# Mutations in a minibinder against a mannose-6-phosphate isomerase domain protein

The target was the mannose-6-phosphate isomerase type II C-terminal domain-containing protein.

Target sequence: MKIVKKPWGQETWFAFTKYYVGKILFIKKGHRLSRQFHRVKHETIYTLKGKYIMELRNSKKIMKEGSVIVIPPKKIHRMYAKYGDITLVEASTPQVEDVVRLEDDYGRNK

Starting binder sequence: GNMTKDELFEQFKSLIRGVNKNYAKKYKEEVKKKGGKPLSPKELKKLQKDQYEAYDVLVDWYKEEMKEAEKANQ

The two are predicted to dock like this:
């Protein structure tokens, strides 16, 4: 398994193939990920522990344990760990570098 | 949505600037990979095509948000 440190927490890549990618995301309370979209990457995010805000277009959804959301290509989204630490499971197509960051609290490149 | 039309337009402009920053960084990264050499016309055209596609994503988003704002005003 590969561990990738992030300014908001970490990713653990438990699957990485040419067909699919599986990740566990640990996000610390108070952190927002980039507002972003993917050109071709298709992903589904399952909330394993905690709750958070998924920001979509001009709406916000509270995601709690057991919640599932599909992020198709070109859908602008942002995850915000407003209420506490969260653990998410991501299943996706393999385009791991396919990110267009529109806003980023950490000033990161792609 | 809860955003006014004016607020949506300001957000749209902000997201456009986000795309500009994203692809400016990608250009610099690609030049760095080539040891500081400028991109060929073909390489530059590909990067610009990706950037224009990203603008299209934001235009489509903006159109949908404006439709929702118009419904909220009815």
């Amino acid at each position: 398994m590969k561990i990738v440190k992030k300014p908001w927490g970490q990713e653990t890549w438990f699957a990485f193939t040419k067909y699919y990618v599986g990740k566990i995301l640990f996000i610390k309370k108070g952190h927002r990920l980039s507002r972003q979209f993917h050109r071709v990457k298709h992903e589904t995010i399952y909330t394993l522990k905690g709750k958070y805000i998924m920001e979509l277009r001009n709406s916000k959804k509270i995601m709690k344990e057991g919640s599932v959301i599909v992020i198709p290509p070109k859908k602008i989204h942002r995850m915000y760990a407003k209420y506490g630490d969260i653990t998410l499971v991501e299943a996706s197509t393999p385009q791991v570098e396919d990110v267009v960051r529109l806003e980023d609290d950490y000033g990161r490149n792609k | 949505g809860n955003m006014t039309k004016d607020e949506l337009f300001e957000q749209f402009k902000s997201l456009i600037r986000g795309v500009n920053k994203n692809y400016a960084k990608k250009y610099k990264e690609e030049v760095k990979k080539k040891g500081g050499k400028p991109l060929s016309p073909k390489e530059l055209k590909k990067l610009q095509k990706d950037q224009y596609e990203a603008y299209d994503v934001l235009v489509d988003w903006y159109k949908e948000e404006m439709k929702e704002a118009e419904k909220a005003n009815q």

All structures and binding effects described here were predicted by computation, not measured in a laboratory.

1. The first variant, E65Y in the binder's second helix, was far less likely to bind, by the model, than the starting design, which remained the reference. E65 had formed a salt bridge with target R57 and hydrogen bonds with target N58. With tyrosine, no reliable binding position emerged, probably because a bulky, neutral ring could not replace those carboxylate interactions.

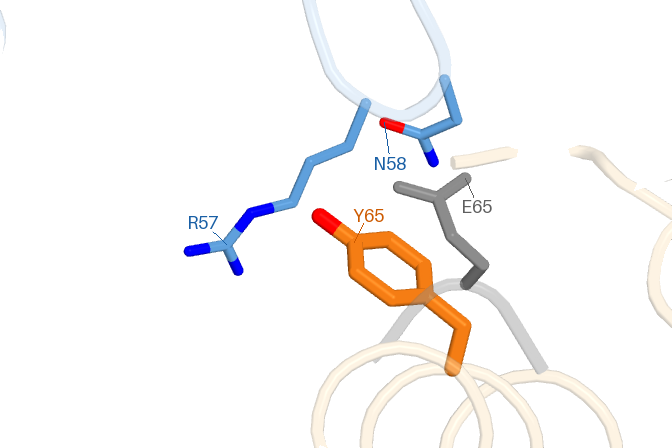
E65Y beside target R57 and N58, with the old side chain gray, the new one orange and target residues blue. Each close-up shows one of several predicted models, with close polar atoms joined by dashes; the text follows the consensus of the predictions, so the two can differ.

2. D50W, also in the second helix, was predicted to diminish binding greatly. The aspartate had paired with the positive charge of R39, in a target loop. Tryptophan removed the negative charge and added bulk, either of which may explain why the binder's placement became uncertain.

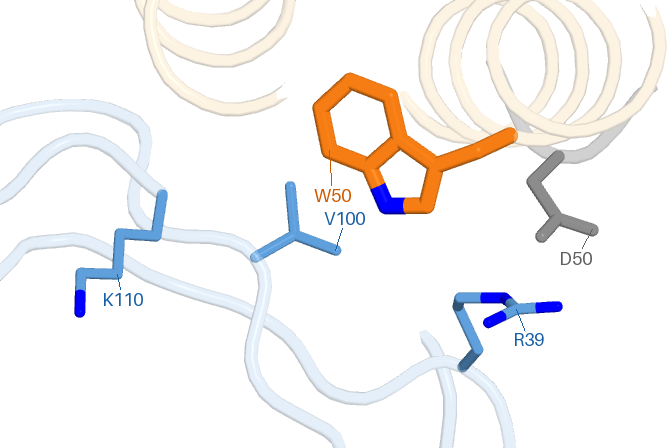
D50W with target R39, V100 and K110.

3. With N2H, in the binder's opening loop, predicted affinity decreased sharply. N2 had only grazed target N58, so its contacts did not explain why the variant lacked a dependable fit.

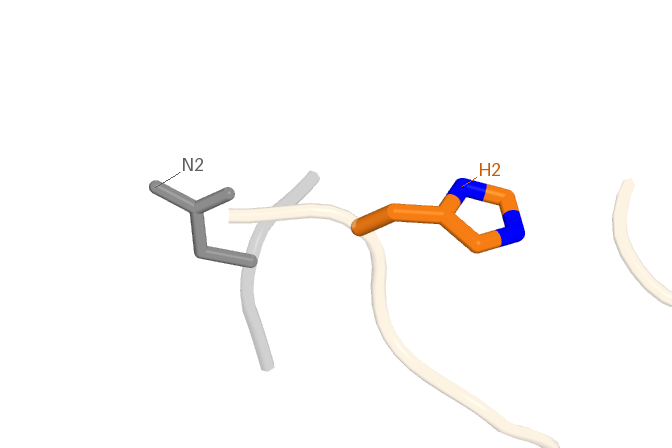
N2H, with no target residue near enough to be drawn.

4. The modelled interaction got weaker with E29P, in the first helix. E29 had made no lasting contact with the target, yet the variant could not be placed with confidence. Proline lacks a backbone amide hydrogen and may have disturbed the helix.

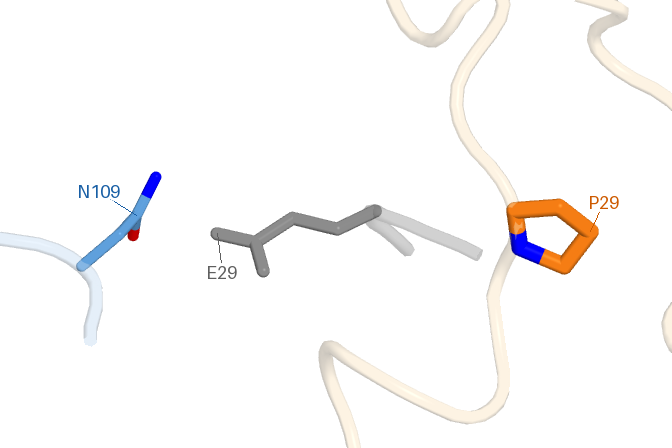
E29P overlaid on the reference's pose, with target N109.

5. Together, N22Q and E53L made the binder much less likely to bind, by the model. Binder N22 had rested against target V100 and hydrogen-bonded to the backbone of target R101, while binder E53 had formed a salt bridge with target R39. The variant gave no trustworthy complex. Losing the charge pair was a plausible cause, but the mutations were not separated.

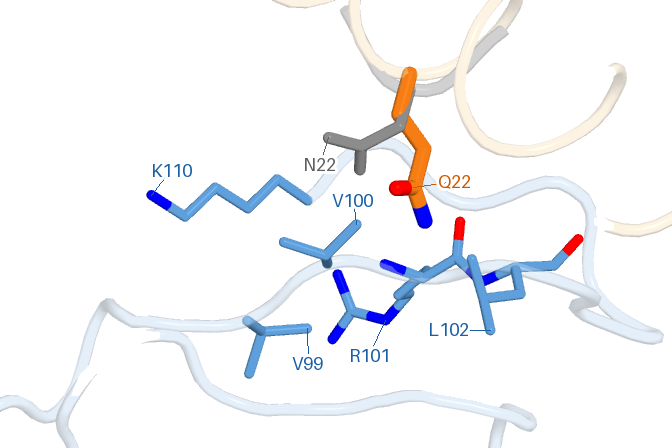
N22Q overlaid on the reference's pose, with target V99, V100, R101, L102 and K110.

6. Predicted affinity decreased steeply when A54M was combined with E65D. Binder A54 had lightly touched target F37, and binder E65 had engaged target R57 and N58, but now the binding position was unresolved. The shorter aspartate may have fallen short of its partners, methionine may have crowded the target's ring, or both.

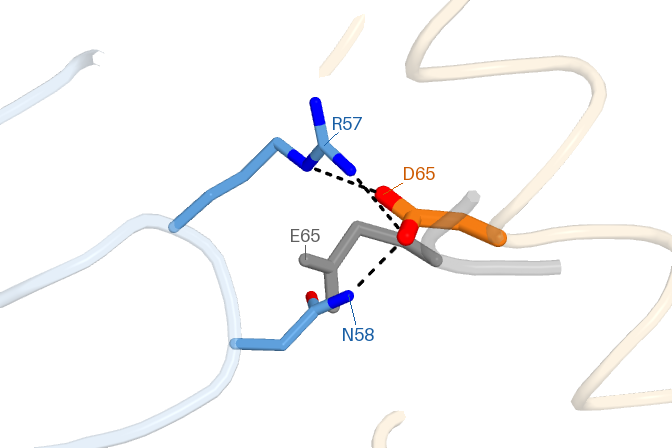
E65D with target R57 and N58.

7. K26R, in the first helix, made the modelled interaction much weaker. The lysine had no consistent target partner and arginine kept its charge, so the contacts offered no explanation for the loss of a well-defined complex.

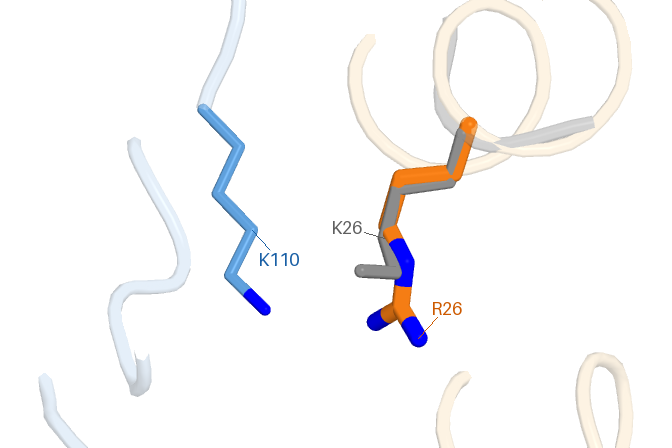
K26R overlaid on the reference's pose, with target K110.

8. V57Y was predicted to diminish binding severely. This second-helix valine had nestled against target F37 and K74, whereas the tyrosine variant found no convincing fit. The space probably suited a compact hydrophobic side chain better than a large ring.

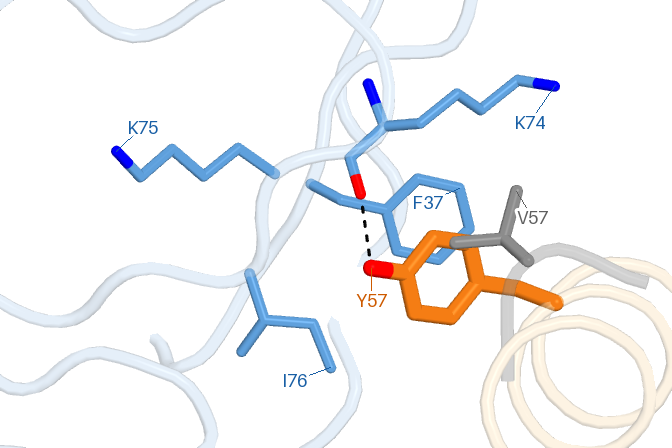
V57Y with target F37, K74, K75 and I76.

9. N22F, in the first helix, left predicted affinity about the same and was not kept. Phenylalanine still lay against target V100 and also reached target N109. However, the hydrogen bond to the backbone of target R101 disappeared, as did one from binder K25 to the backbone of target R108. The added packing may have offset these losses.

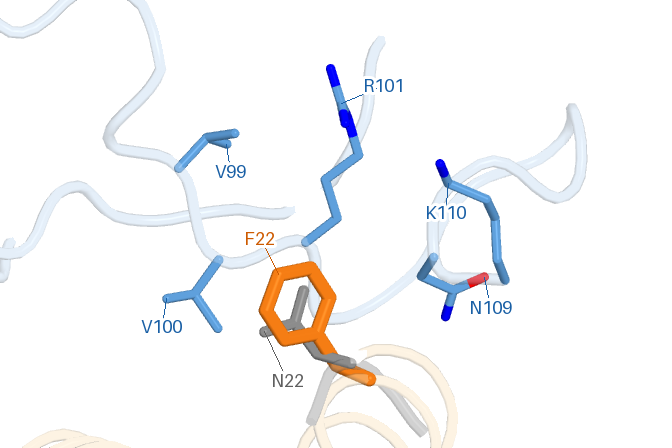
N22F with target V99, V100, R101, N109 and K110.

10. The variant carrying N2D and G18P was less likely to bind, by the model. Binder N2 had only brushed target N58, as binder G18 had brushed target R101 and L102, and the new contacts could not be assigned reliably. Proline may have distorted the first helix, although the loop mutation could also have contributed.

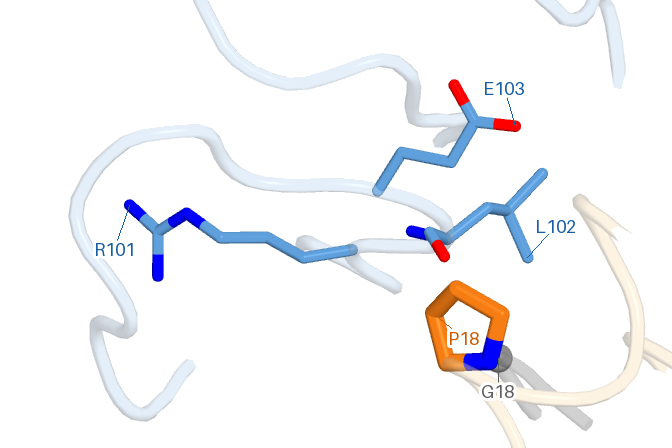
G18P overlaid on the reference's pose, with target R101, L102 and E103.

11. With V19T and A54L, the modelled interaction got far weaker, and the starting design remained the reference. Binder V19 and A54 had made marginal contact with target L102 and F37, respectively, and the variant had no clear placement. Added polarity in the first helix or added bulk in the second could have been responsible.

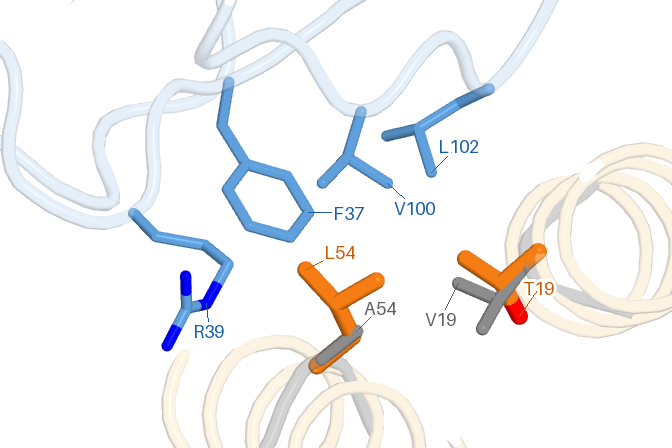
A54L and V19T overlaid on the reference's pose, with target F37, R39, V100 and L102.

12. D50E was predicted to boost binding greatly, and this variant became the reference. Like aspartate, glutamate lay against target R39 and formed a salt bridge with it, so the kinds of contact did not explain the gain. The extra methylene may have let the charges meet in a better geometry. Alongside D50W, this suggested that the position needed a negative charge with sufficient reach.

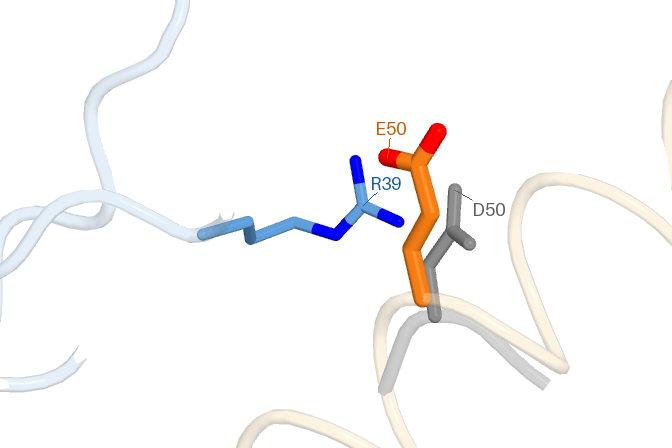
D50E with target R39.

13. Predicted affinity increased with L15D, which joined D50E in the new reference. This first-helix leucine had sat against target L102 and E103. Aspartate kept the L102 contact and gained a salt bridge with R35, in a target strand, while binder Q11 gained a hydrogen bond to target E103. These additions apparently outweighed the cost of placing the aspartate near that negatively charged glutamate.

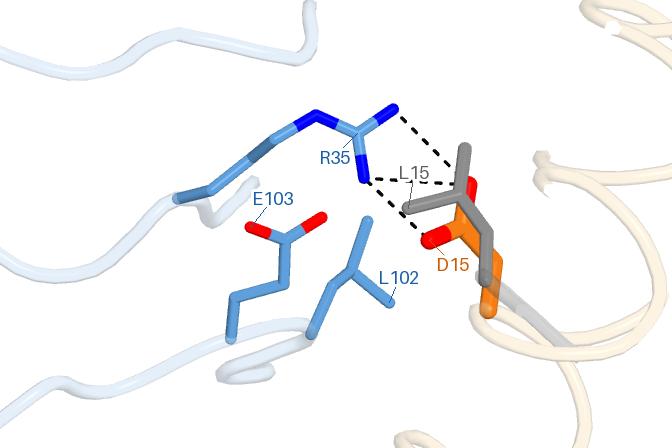
L15D with target R35, L102 and E103.

14. L58Y, in the second helix, made the modelled interaction far weaker and was dropped. Leucine had leaned on target L102. Tyrosine also reached target R57 and I76, but the binder shifted. Binder D15 traded its salt bridge with target R35 for one with target R57 and left target L102, while binder Q11 lost its hydrogen bond. New contacts from binder K26 to the backbone of target R101, and from binder E50 to target V100, evidently did not compensate. The larger ring probably pushed the binder out of a better arrangement.

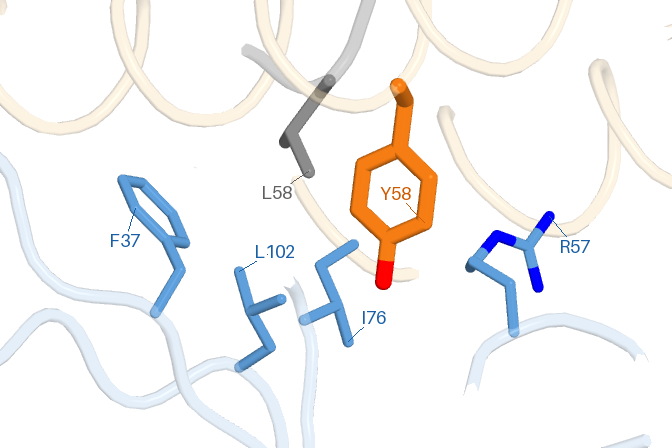
L58Y with target F37, R57, I76 and L102.

15. The S14K variant was about as likely to bind as the reference, by the model, and was not carried forward. The first-helix serine had no regular partner, whereas lysine formed a salt bridge with target E103. Meanwhile, binder E65 lost its packing against target N58. That loss, or the cost of taking water away from charged groups, may have cancelled the benefit.

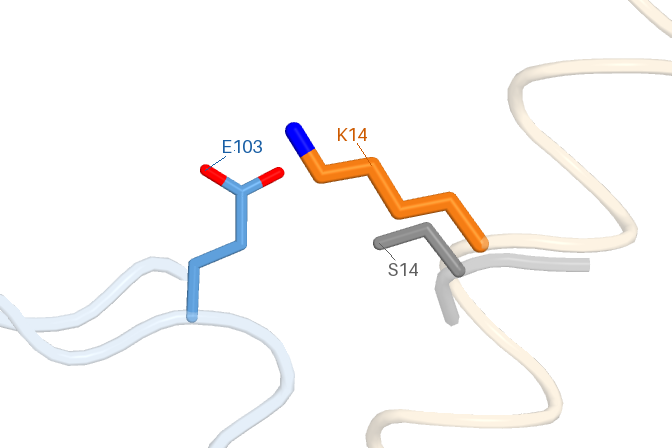
S14K with target E103.

16. Q11D also left predicted affinity essentially unchanged, so the reference kept its glutamine. Aspartate gave up the hydrogen bond to target E103, and binder E65 again lost its packing against target N58. In exchange, binder D15 gained a salt bridge with target R57, and binder W61 gained contact with target K75 and a hydrogen bond to the backbone of target K74. Gains and losses seemed to balance.

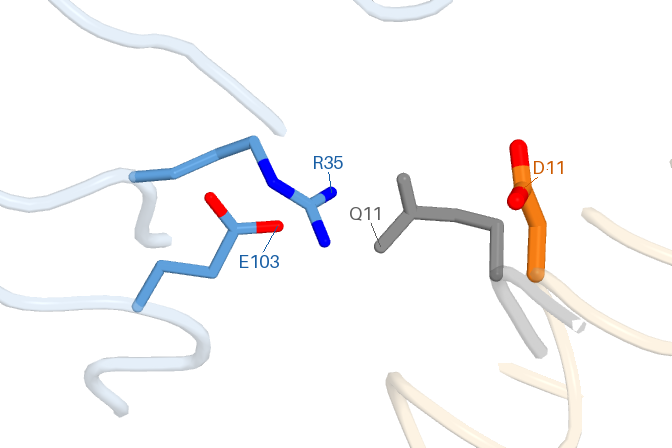
Q11D with target R35 and E103.

17. The modelled interaction got stronger with V19A and N22Q, and both were kept. Binder V19 had skimmed target V100 and L102, while alanine skimmed only L102. Binder Q22 retained the contact with target V100 and the hydrogen bond to the backbone of target R101. It added packing against target R101 and N109, plus a backbone-to-backbone hydrogen bond with N109, although binder E65 lost its packing against target R57. Glutamine's reach may have helped, but neither mutation was tested alone. N22Q had also appeared in the much poorer fifth variant, suggesting that the accompanying mutations mattered.

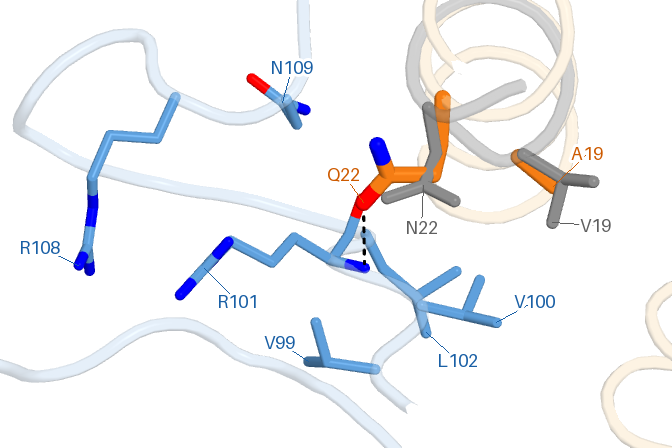
N22Q and V19A with target V99, V100, R101, L102, R108 and N109.

That variant was the best overall. It carried L15D, V19A, N22Q and D50E, had a confidently predicted interface, and was far more likely to bind, by the model, than the starting design.

Final binder sequence: GNMTKDELFEQFKSDIRGANKQYAKKYKEEVKKKGGKPLSPKELKKLQKEQYEAYDVLVDWYKEEMKEAEKANQ

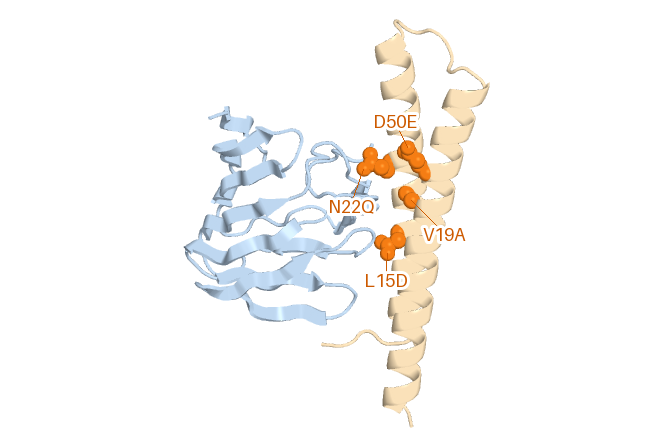
The final complex, with the target pale blue, the binder pale orange and side chains that differ from the start as orange spheres.

Against this target, the predictions favored acidic side chains facing its arginines. Binder E50 and E53 paired with target R39, binder D15 with target R35, and binder E64 and E65 with target R57. Length mattered as well as charge, with glutamate much preferred to aspartate at binder position 50.

The predictions also favored modest hydrophobic side chains at binder V57, against target F37 and K74, and at binder L58, against target L102. Nearby, binder W61 covered target R57 and I76, though it was never varied. On the first helix, the preferred combination was a small alanine at position 19 and a glutamine at position 22 that hydrogen-bonded to the target's backbone.

The predictions argued against aromatic replacements for the acids at binder positions 50 and 65, and against tyrosine at 57 or 58. Variants with proline in the first helix or a larger residue at 54 also fared poorly, although most of those carried a second mutation. Even N2H and K26R, mild changes at positions with little target contact, were strongly disfavored in the starting design.